# Shaping a minibinder for the ascorbate-specific EIIB protein

The target is the EIIB component of the ascorbate-specific PTS system: MARKQPIRVVAACGLGTGTALYLKMTVEEILKKAGIPAVVETADASLAPTITADIIVTGPDLAEMFRQRARAREIVAVTNYGNRAEIQEKLLAAVQRLEG

The starting design is a 93-residue minibinder: SNSEKYSDKKIELIMLMAIEILKEEGDDDVIKRYKNSKLSLSEKRKIAKDFIRKKLKEKGRDDLLKKFDEIAEAKSDEEFAKRLMKLMEDYFQ

Computed backbone of the complex, before any changes:
Amino acid sequence: MARKQPIRVVAACGLGTGTALYLKMTVEEILKKAGIPAVVETADASLAPTITADIIVTGPDLAEMFRQRARAREIVAVTNYGNRAEIQEKLLAAVQRLEG
Amino acid sequence: SNSEKYSDKKIELIMLMAIEILKEEGDDDVIKRYKNSKLSLSEKRKIAKDFIRKKLKEKGRDDLLKKFDEIAEAKSDEEFAKRLMKLMEDYFQ
């Protein structure tokens, strides 16, 4: 179920800092509602090689770069930032894959 | 800063996200205007409203422009932000 140690999630987006912060806030809300302990941070895309995370939540423009260069177990690519259901579905599936 | 209702920070962030999603090359001035720390939430809303309406028209999204005109008259900043969020969800569909 929930991990004893919080999962580390990093939200990163090429559109701007406001959208990255919105993703962070949305991820926090989803995981809190699901009872999943997490630490969620934003990161500048230019710092990608230094990012270590369980999950990176990002847009389609950065997903391939993160798959190639990041130290993350899961990459969640969000195509519709206004669709909370898409974000939730992809995020929770990624959490499930971490557990199993 | 979260509550049962949208905090002022959440409202501000939703409007900024909408601007960032809709902006294109050459639109960077709106971000500088929006992030001016001396602006009230209502003043930020006016910047967001003007910019979003302009961009939806430019992008030929008359379907969303009609919906936006309805939400632009929202009585409170919170109501505006909530309905803007739903409009942005529709933008990607």
């Amino acid at each position: 179920m929930a991990r004893k140690q919080p999962i580390r999630v990093v939200a990163a987006c090429g559109l701007g800092t406001g959208t990255a912060l919105y993703l962070k806030m949305t991820v926090e809300e989803i995981l809190k509602k699901a009872g999943i302990p997490a630490v969620v941070e934003t990161a500048d895309a230019s710092l990608a090689p230094t990012i270590t995370a369980d999950i990176i939540v990002t847009g389609p423009d950065l997903a391939e770069m993160f798959r190639q260069r990041a130290r993350a177990r899961e990459i969640v690519a969000v195509t519709n930032y206004g669709n909370r259901a898409e974000i939730q579905e992809k995020l929770l599936a990624a959490v499930q894959r971490l557990e199993g | 800063s979260n509550s049962e209702k949208y905090s002022d920070k959440k409202i501000e962030l939703i409007m900024l996200m909408a601007i960032e999603i809709l902006k294109e090359e050459g639109d960077d001035d709106v971000i500088k205007r929006y992030k001016n720390s001396k602006l009230s939430l209502s003043e930020k809303r006016k910047i967001a409203k003007d910019f979003i309406r302009k961009k939806l028209k430019e992008k030929g999204r008359d379907d969303l422009l009609k919906k936006f005109d309805e939400i632009a008259e929202a009585k409170s900043d919170e109501e505006f932000a909530k309905r803007l969020m739903k409009l942005m969800e529709d933008y990607f569909q």

The site combines a target helix, running through Thr17, Tyr22 and Glu29, with the loop just before it and another loop around Asn80 and Tyr81. The binder lays helix 1 along the target helix, while helix 5 reaches the Asn80 loop.

All structures and binding outcomes here are computed predictions, with no measurements behind them. Each trial edits the incumbent, meaning the best design so far, and is compared with it.

## Helix 1 against the target helix

Trial 1 changes Lys10 to Val, and the variant is predicted to bind less strongly. The binder's lysine rests against target Met25 and forms a salt bridge with target Glu29. Short, uncharged valine only grazes target Tyr22 and Met25, so the loss of reach and charge is the likely cost. Lys10 stays.

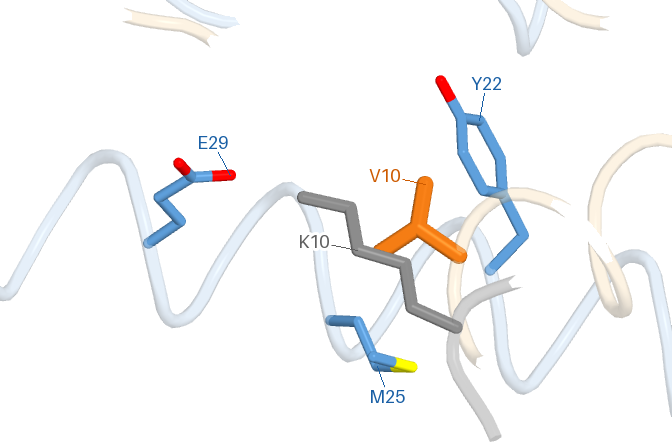
Lys10 to Val near target Tyr22, Met25 and Glu29, with the old side chain gray, the new one orange and the target blue. The close-ups each come from a single predicted structure, whose polar contacts are dashed; a bond that most other predictions lack is treated as absent in the text.

In trial 2, the Met17 to Tyr variant is modelled to engage the target far less strongly than the incumbent. Both side chains sit against target Thr19, Tyr22 and Tyr81, but with tyrosine present, binder Phe92 loses contact with target Tyr81. A rigid ring may fit poorly where flexible methionine can adapt, and the edit is dropped.

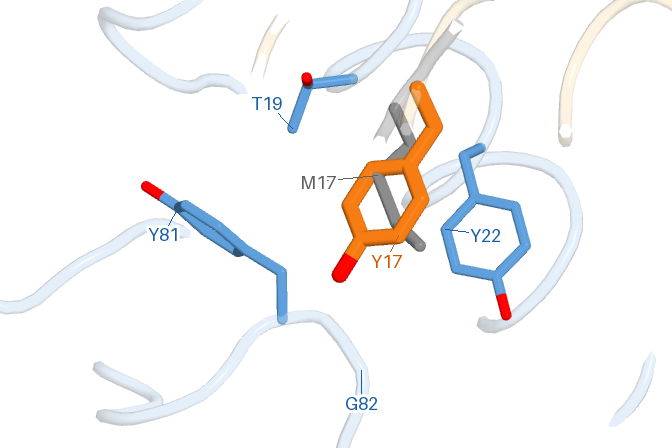
Met17 to Tyr among target Thr19, Tyr22, Tyr81 and Gly82.

## The outskirts and the center

Trial 3 takes Glu24 to Asp, which is expected to leave binding about the same. Neither residue keeps a contact with the target from this binder loop, and the charge is conserved. Glu24 remains.

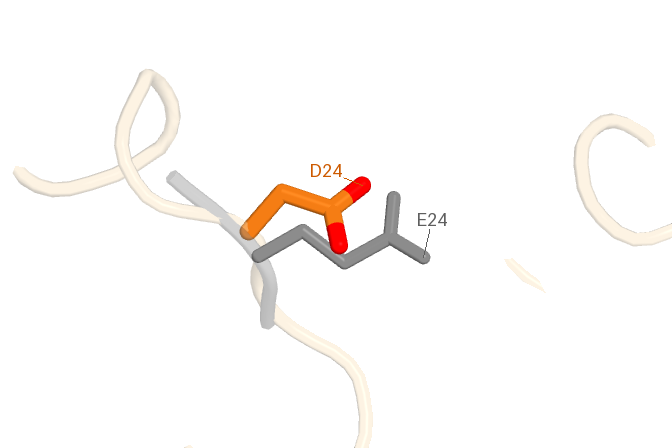
Glu24 to Asp, with no target residue close enough to draw.

With Lys86 to Asp in trial 4, predicted affinity stays roughly where it was. This helix 5 position has no lasting target contact with either charge. Binder Phe92 again loses target Tyr81, here without evident cost. The edit is not kept.

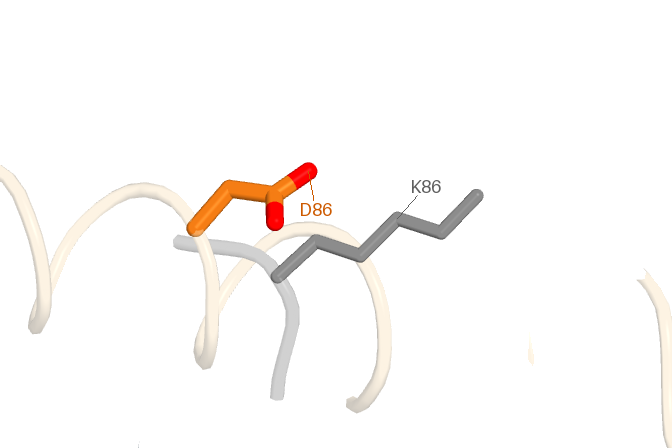
Lys86 to Asp, with no target residue in range.

Trial 5, Met17 to Arg, yields a binder predicted to be far looser than the incumbent. The variant cannot be placed confidently on the target, so its contacts are unknown. Burying a charge where methionine meets target Thr19, Tyr22 and Tyr81 is plausibly expensive. Met17 stays.

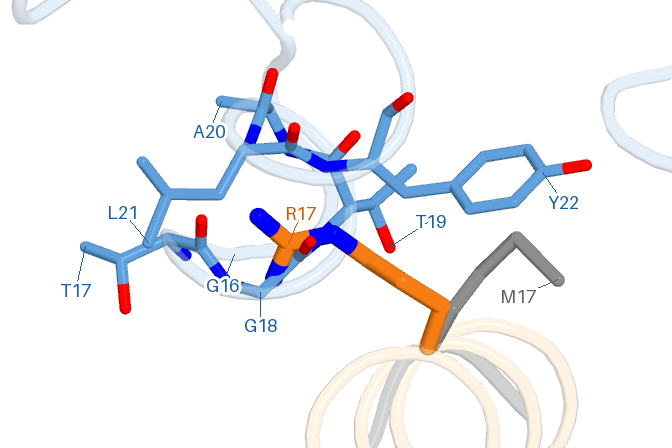
Met17 to Arg, overlaid on the earlier design's pose beside target Gly16 through Tyr22.

Trial 6 changes Glu73 to Lys, which seems to help predicted binding. Neither side chain holds onto the target from this spot in helix 4, so the contacts do not explain the gain. The Lys73 design becomes the incumbent.

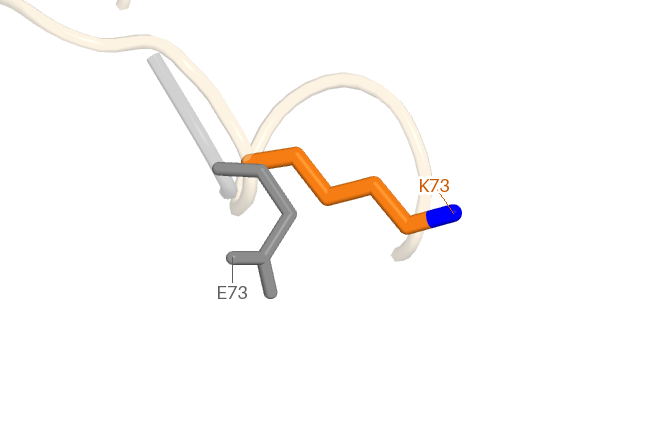
Glu73 to Lys, with no target residue near enough to show.

## Reaching the target's loops

In trial 7, the Phe92 to Ser variant is expected to bind about as strongly as the incumbent. From helix 5, phenylalanine lies against target Asn80 and Tyr81, whereas serine reaches only Asn80. The ring's contact with Tyr81 therefore looks dispensable, though the incumbent keeps Phe92.

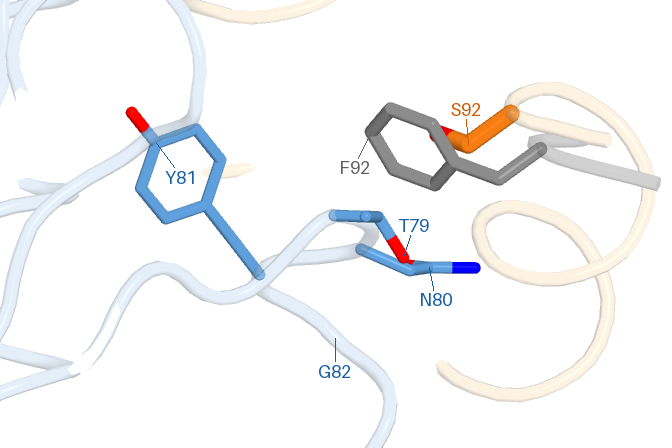
Phe92 to Ser beside target Thr79 through Gly82.

Trial 8 combines Glu20 to Asp, Lys23 to Arg, Glu89 to Asn and Phe92 to Met. This variant is modelled to engage the target about as strongly as the incumbent, and is not adopted.

Binder Glu20 hydrogen-bonds to the backbone of target Thr17, Gly18 and Thr19, and to the Thr19 side chain. A carboxylate suits this first turn of a helix, where backbone NH groups are exposed. The shorter aspartate keeps only the backbone bonds to Gly18 and Thr19. Meanwhile, binder Arg23 gains a hydrogen bond to target Leu15's backbone, binder Asn89 adds one to target Asn80, and binder Met92 preserves phenylalanine's contacts. Gains and losses may cancel.

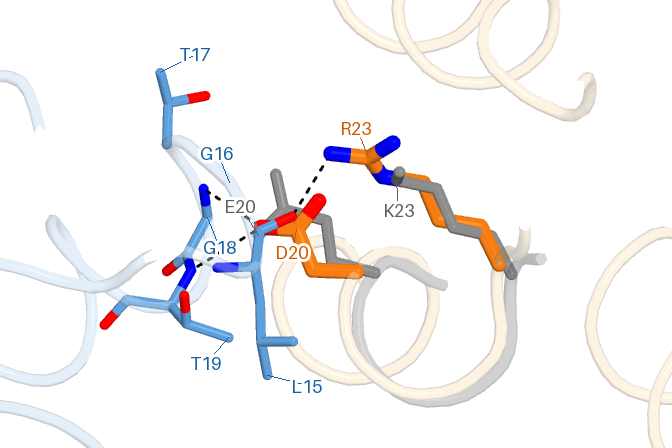
Glu20 to Asp and Lys23 to Arg beside target Leu15 through Thr19.

Trial 9 brings Met17 to Gly, Glu20 to Asn, Ile21 to Asp and Lys23 to Val, which together are expected to worsen binding greatly. No reliable binding arrangement emerges. The set removes methionine's packing and Glu20's charge, and puts an acid where isoleucine brushes target Leu15 and Tyr81. Any of these could contribute, and all the edits are discarded.

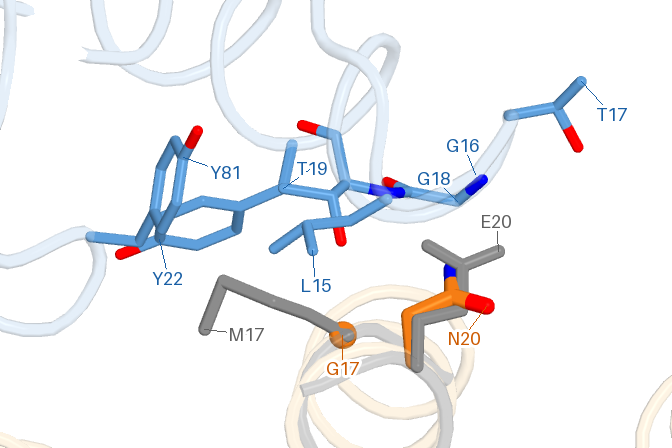
Glu20 to Asn and Met17 to Gly, overlaid on the earlier design's pose near target Leu15 through Thr19, Tyr22 and Tyr81.

## Beyond the contact surface

With Ile71 to Phe in trial 10, computed affinity holds about level. Neither residue has a steady partner on the target, and helix 4 appears to accommodate the larger hydrophobic group. Ile71 stays.

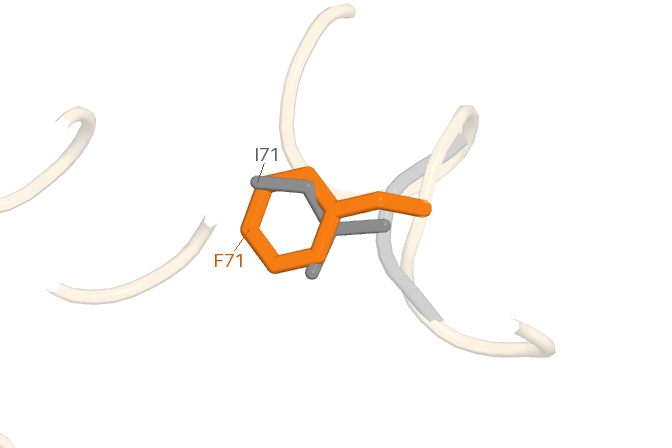
Ile71 to Phe, with no target residue within drawing distance.

Trial 11, Glu25 to Asp, gives a binder computed to be tighter than the incumbent. The edit shortens an acidic loop residue that has no stable target contact before or after, leaving the gain unexplained. Asp25 is carried forward alongside Lys73.

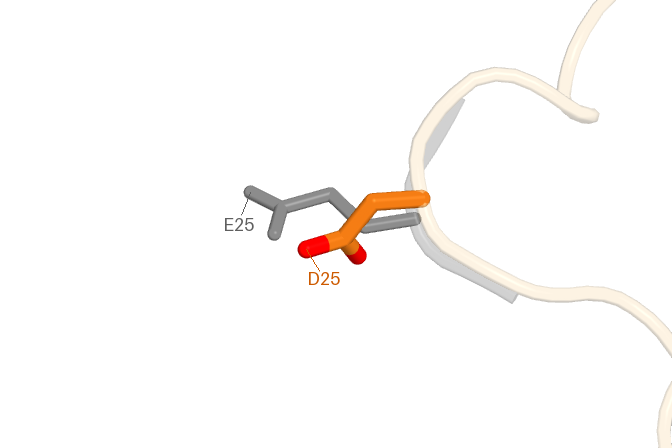
Glu25 to Asp, with no target residue close enough to appear.

Trial 12 repeats Lys86 to Asp, which now seems to hurt predicted binding. The position still forms no lasting target contact, although nearby binder Glu89 shifts its packing from target Gly82 to Asn80. Since this edit is about neutral in trial 4, its effect may depend on the surrounding sequence. Lys86 is retained.

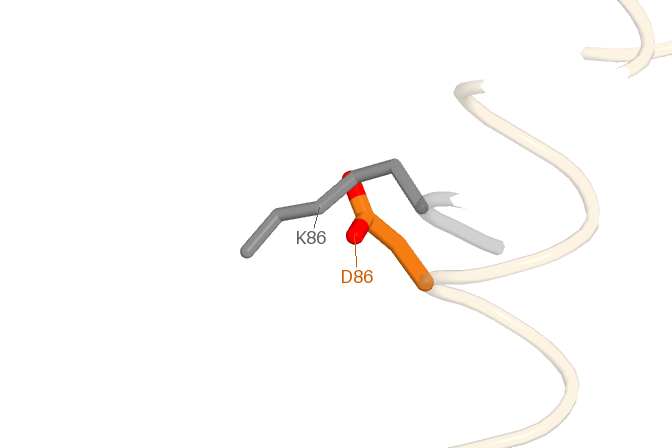
Lys86 to Asp, with no target residue near enough to draw.

## Around target Tyr22, and binder helix 3

In trial 13, the Ile14 to Val variant is predicted to bind less strongly. Both helix 1 side chains press against target Tyr22. Valine is one carbon smaller and may cover the ring less well in this setting, though the contact itself survives. The incumbent is unchanged.

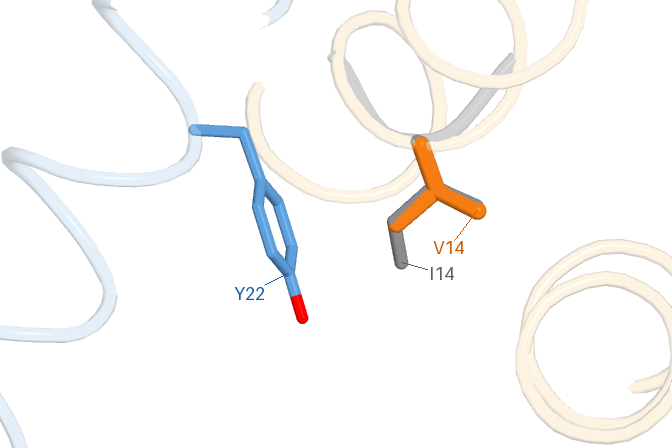
Ile14 to Val against target Tyr22.

Trial 14's Lys49 to Glu variant is expected to engage the target far less strongly than the incumbent. This helix 3 position has no persistent target contact in either form, so the interface offers no direct explanation. Reversing the charge might disturb the binder's own fold. Lys49 stays.

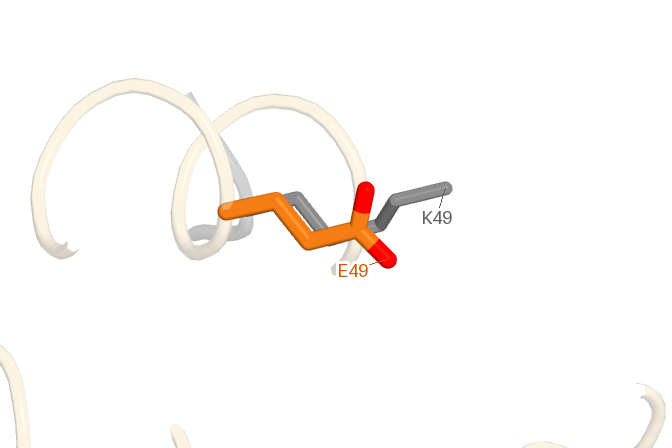
Lys49 to Glu, with no target residue in range.

## Across helices 1 and 5

Consider trial 15, with Lys10 to Met, Leu13 to Phe, Glu89 to Met and Phe92 to Ser, a set that sharply worsens predicted binding. Its placement on the target is uncertain. Binder Met10 cannot form the salt bridge to target Glu29, and phenylalanine may crowd leucine's place against target Leu21, Tyr22 and Met25. Serine alone is tolerated in trial 7, but no single edit can be blamed here. None is kept.

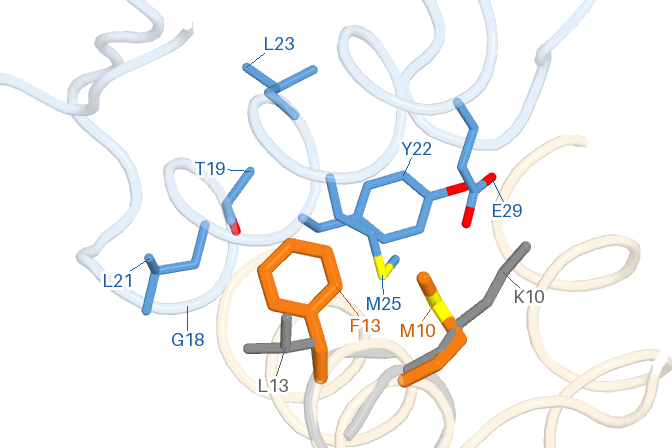
Leu13 to Phe and Lys10 to Met, overlaid on the earlier design's pose near target Leu21, Tyr22, Met25 and Glu29.

With Glu89 to Asp in trial 16, modelled affinity is essentially unchanged. Glutamate has a backbone hydrogen bond with target Asn80 and leans on target Gly82 and Asn83. Aspartate also bonds to Asn80 but gives up that packing. Binder Met17 picks up target Tyr81 and Gly82 while binder Phe92 loses Tyr81, perhaps an even trade overall. Glu89 remains.

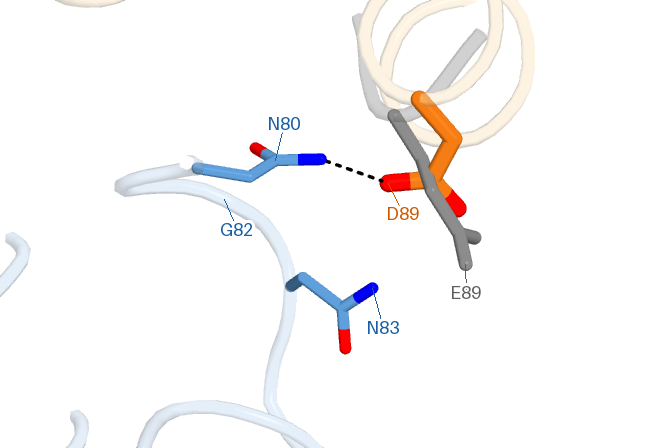
Glu89 to Asp beside target Asn80, Gly82 and Asn83.

Trial 17 combines Ile14 to Val, Ala18 to Val, Ile19 to Leu and Asp77 to Asn, and the binder is predicted to be tighter than the incumbent. Binder Val14 still meets target Tyr22, and binder Met17 gains packing against target Tyr81. Positions 18 and 19 in helix 1 and 77 in helix 5 make no steady target contact before or after. Because Val14 alone fares worse, its companions presumably compensate, perhaps by adjusting how helix 1 sits. The whole set is carried forward.

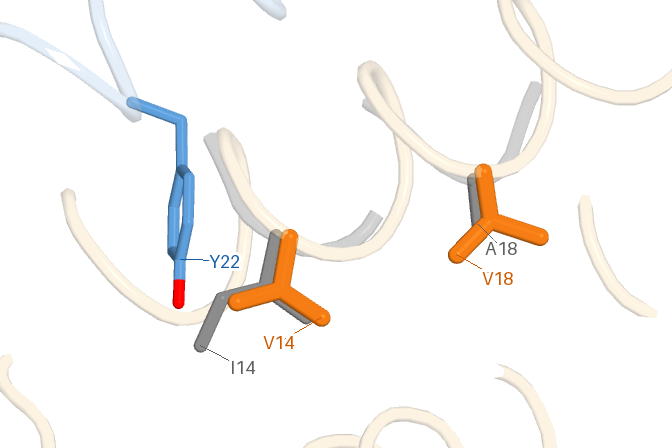
Ile14 to Val and Ala18 to Val, with target Tyr22.

Trial 18 changes Phe92 to Tyr, which seems to hurt predicted binding severely. Tyrosine keeps the contact with target Asn80 and loses target Tyr81. Serine does the same harmlessly in trial 7, so that loss is an insufficient explanation. A hydroxyl at the tip of a rigid ring may instead be hard to accommodate here. Phe92 stays.

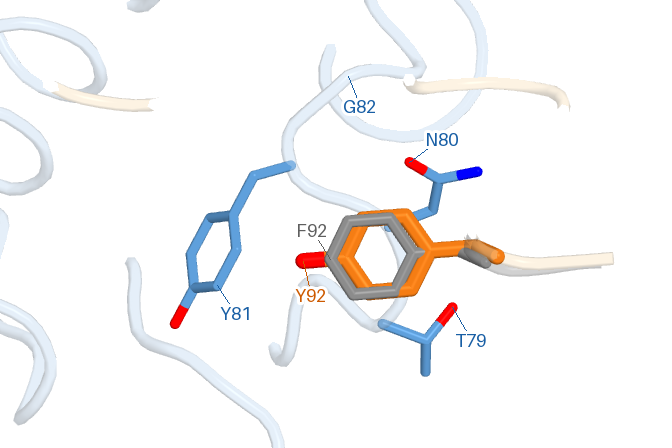
Phe92 to Tyr beside target Thr79 through Gly82.

## What this target wants from a binder

The best design overall comes from trial 17 and is predicted to bind far better than the start. It carries Ile14 to Val, Ala18 to Val, Ile19 to Leu, Glu25 to Asp, Glu73 to Lys and Asp77 to Asn.

Its sequence is: SNSEKYSDKKIELVMLMVLEILKEDGDDDVIKRYKNSKLSLSEKRKIAKDFIRKKLKEKGRDDLLKKFDEIAKAKSNEEFAKRLMKLMEDYFQ

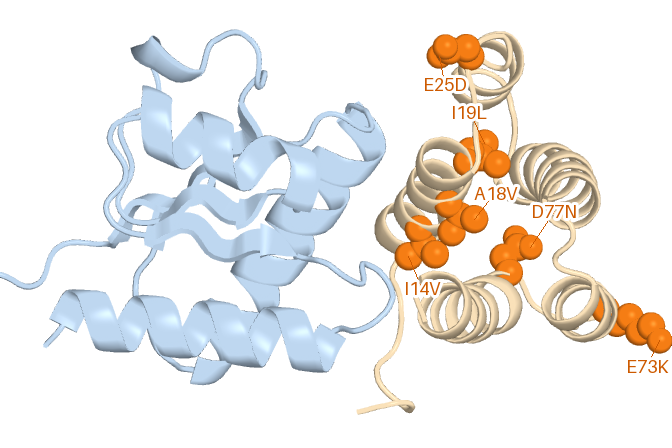
The final complex, with the target pale blue, the binder pale orange and side chains that differ from the start as orange spheres.

The predictions favor an aliphatic face on helix 1, with binder Leu13, Val14 and Met17 gathered around target Tyr22, joined by Met85 from helix 5. Polar side chains flank that patch: binder Lys10 pairs with target Glu29, the acid at binder position 20 caps the target helix, and binder Lys35 hydrogen-bonds to target Thr17.

At the target's Asn80 loop, the predictions allow more variety. Binder position 89 accepts Glu or Asp, and position 92 accepts Phe or Ser, with Asn89 and Met92 tolerated within a combination.

They disfavor Tyr or Arg at binder position 17, Val at 10, Tyr at 92 and Glu at 49, as well as Val14 on its own and, in one background, Asp86. The favored designs preserve the central contacts and mostly vary residues away from the target, where contacts alone do not account for the gains.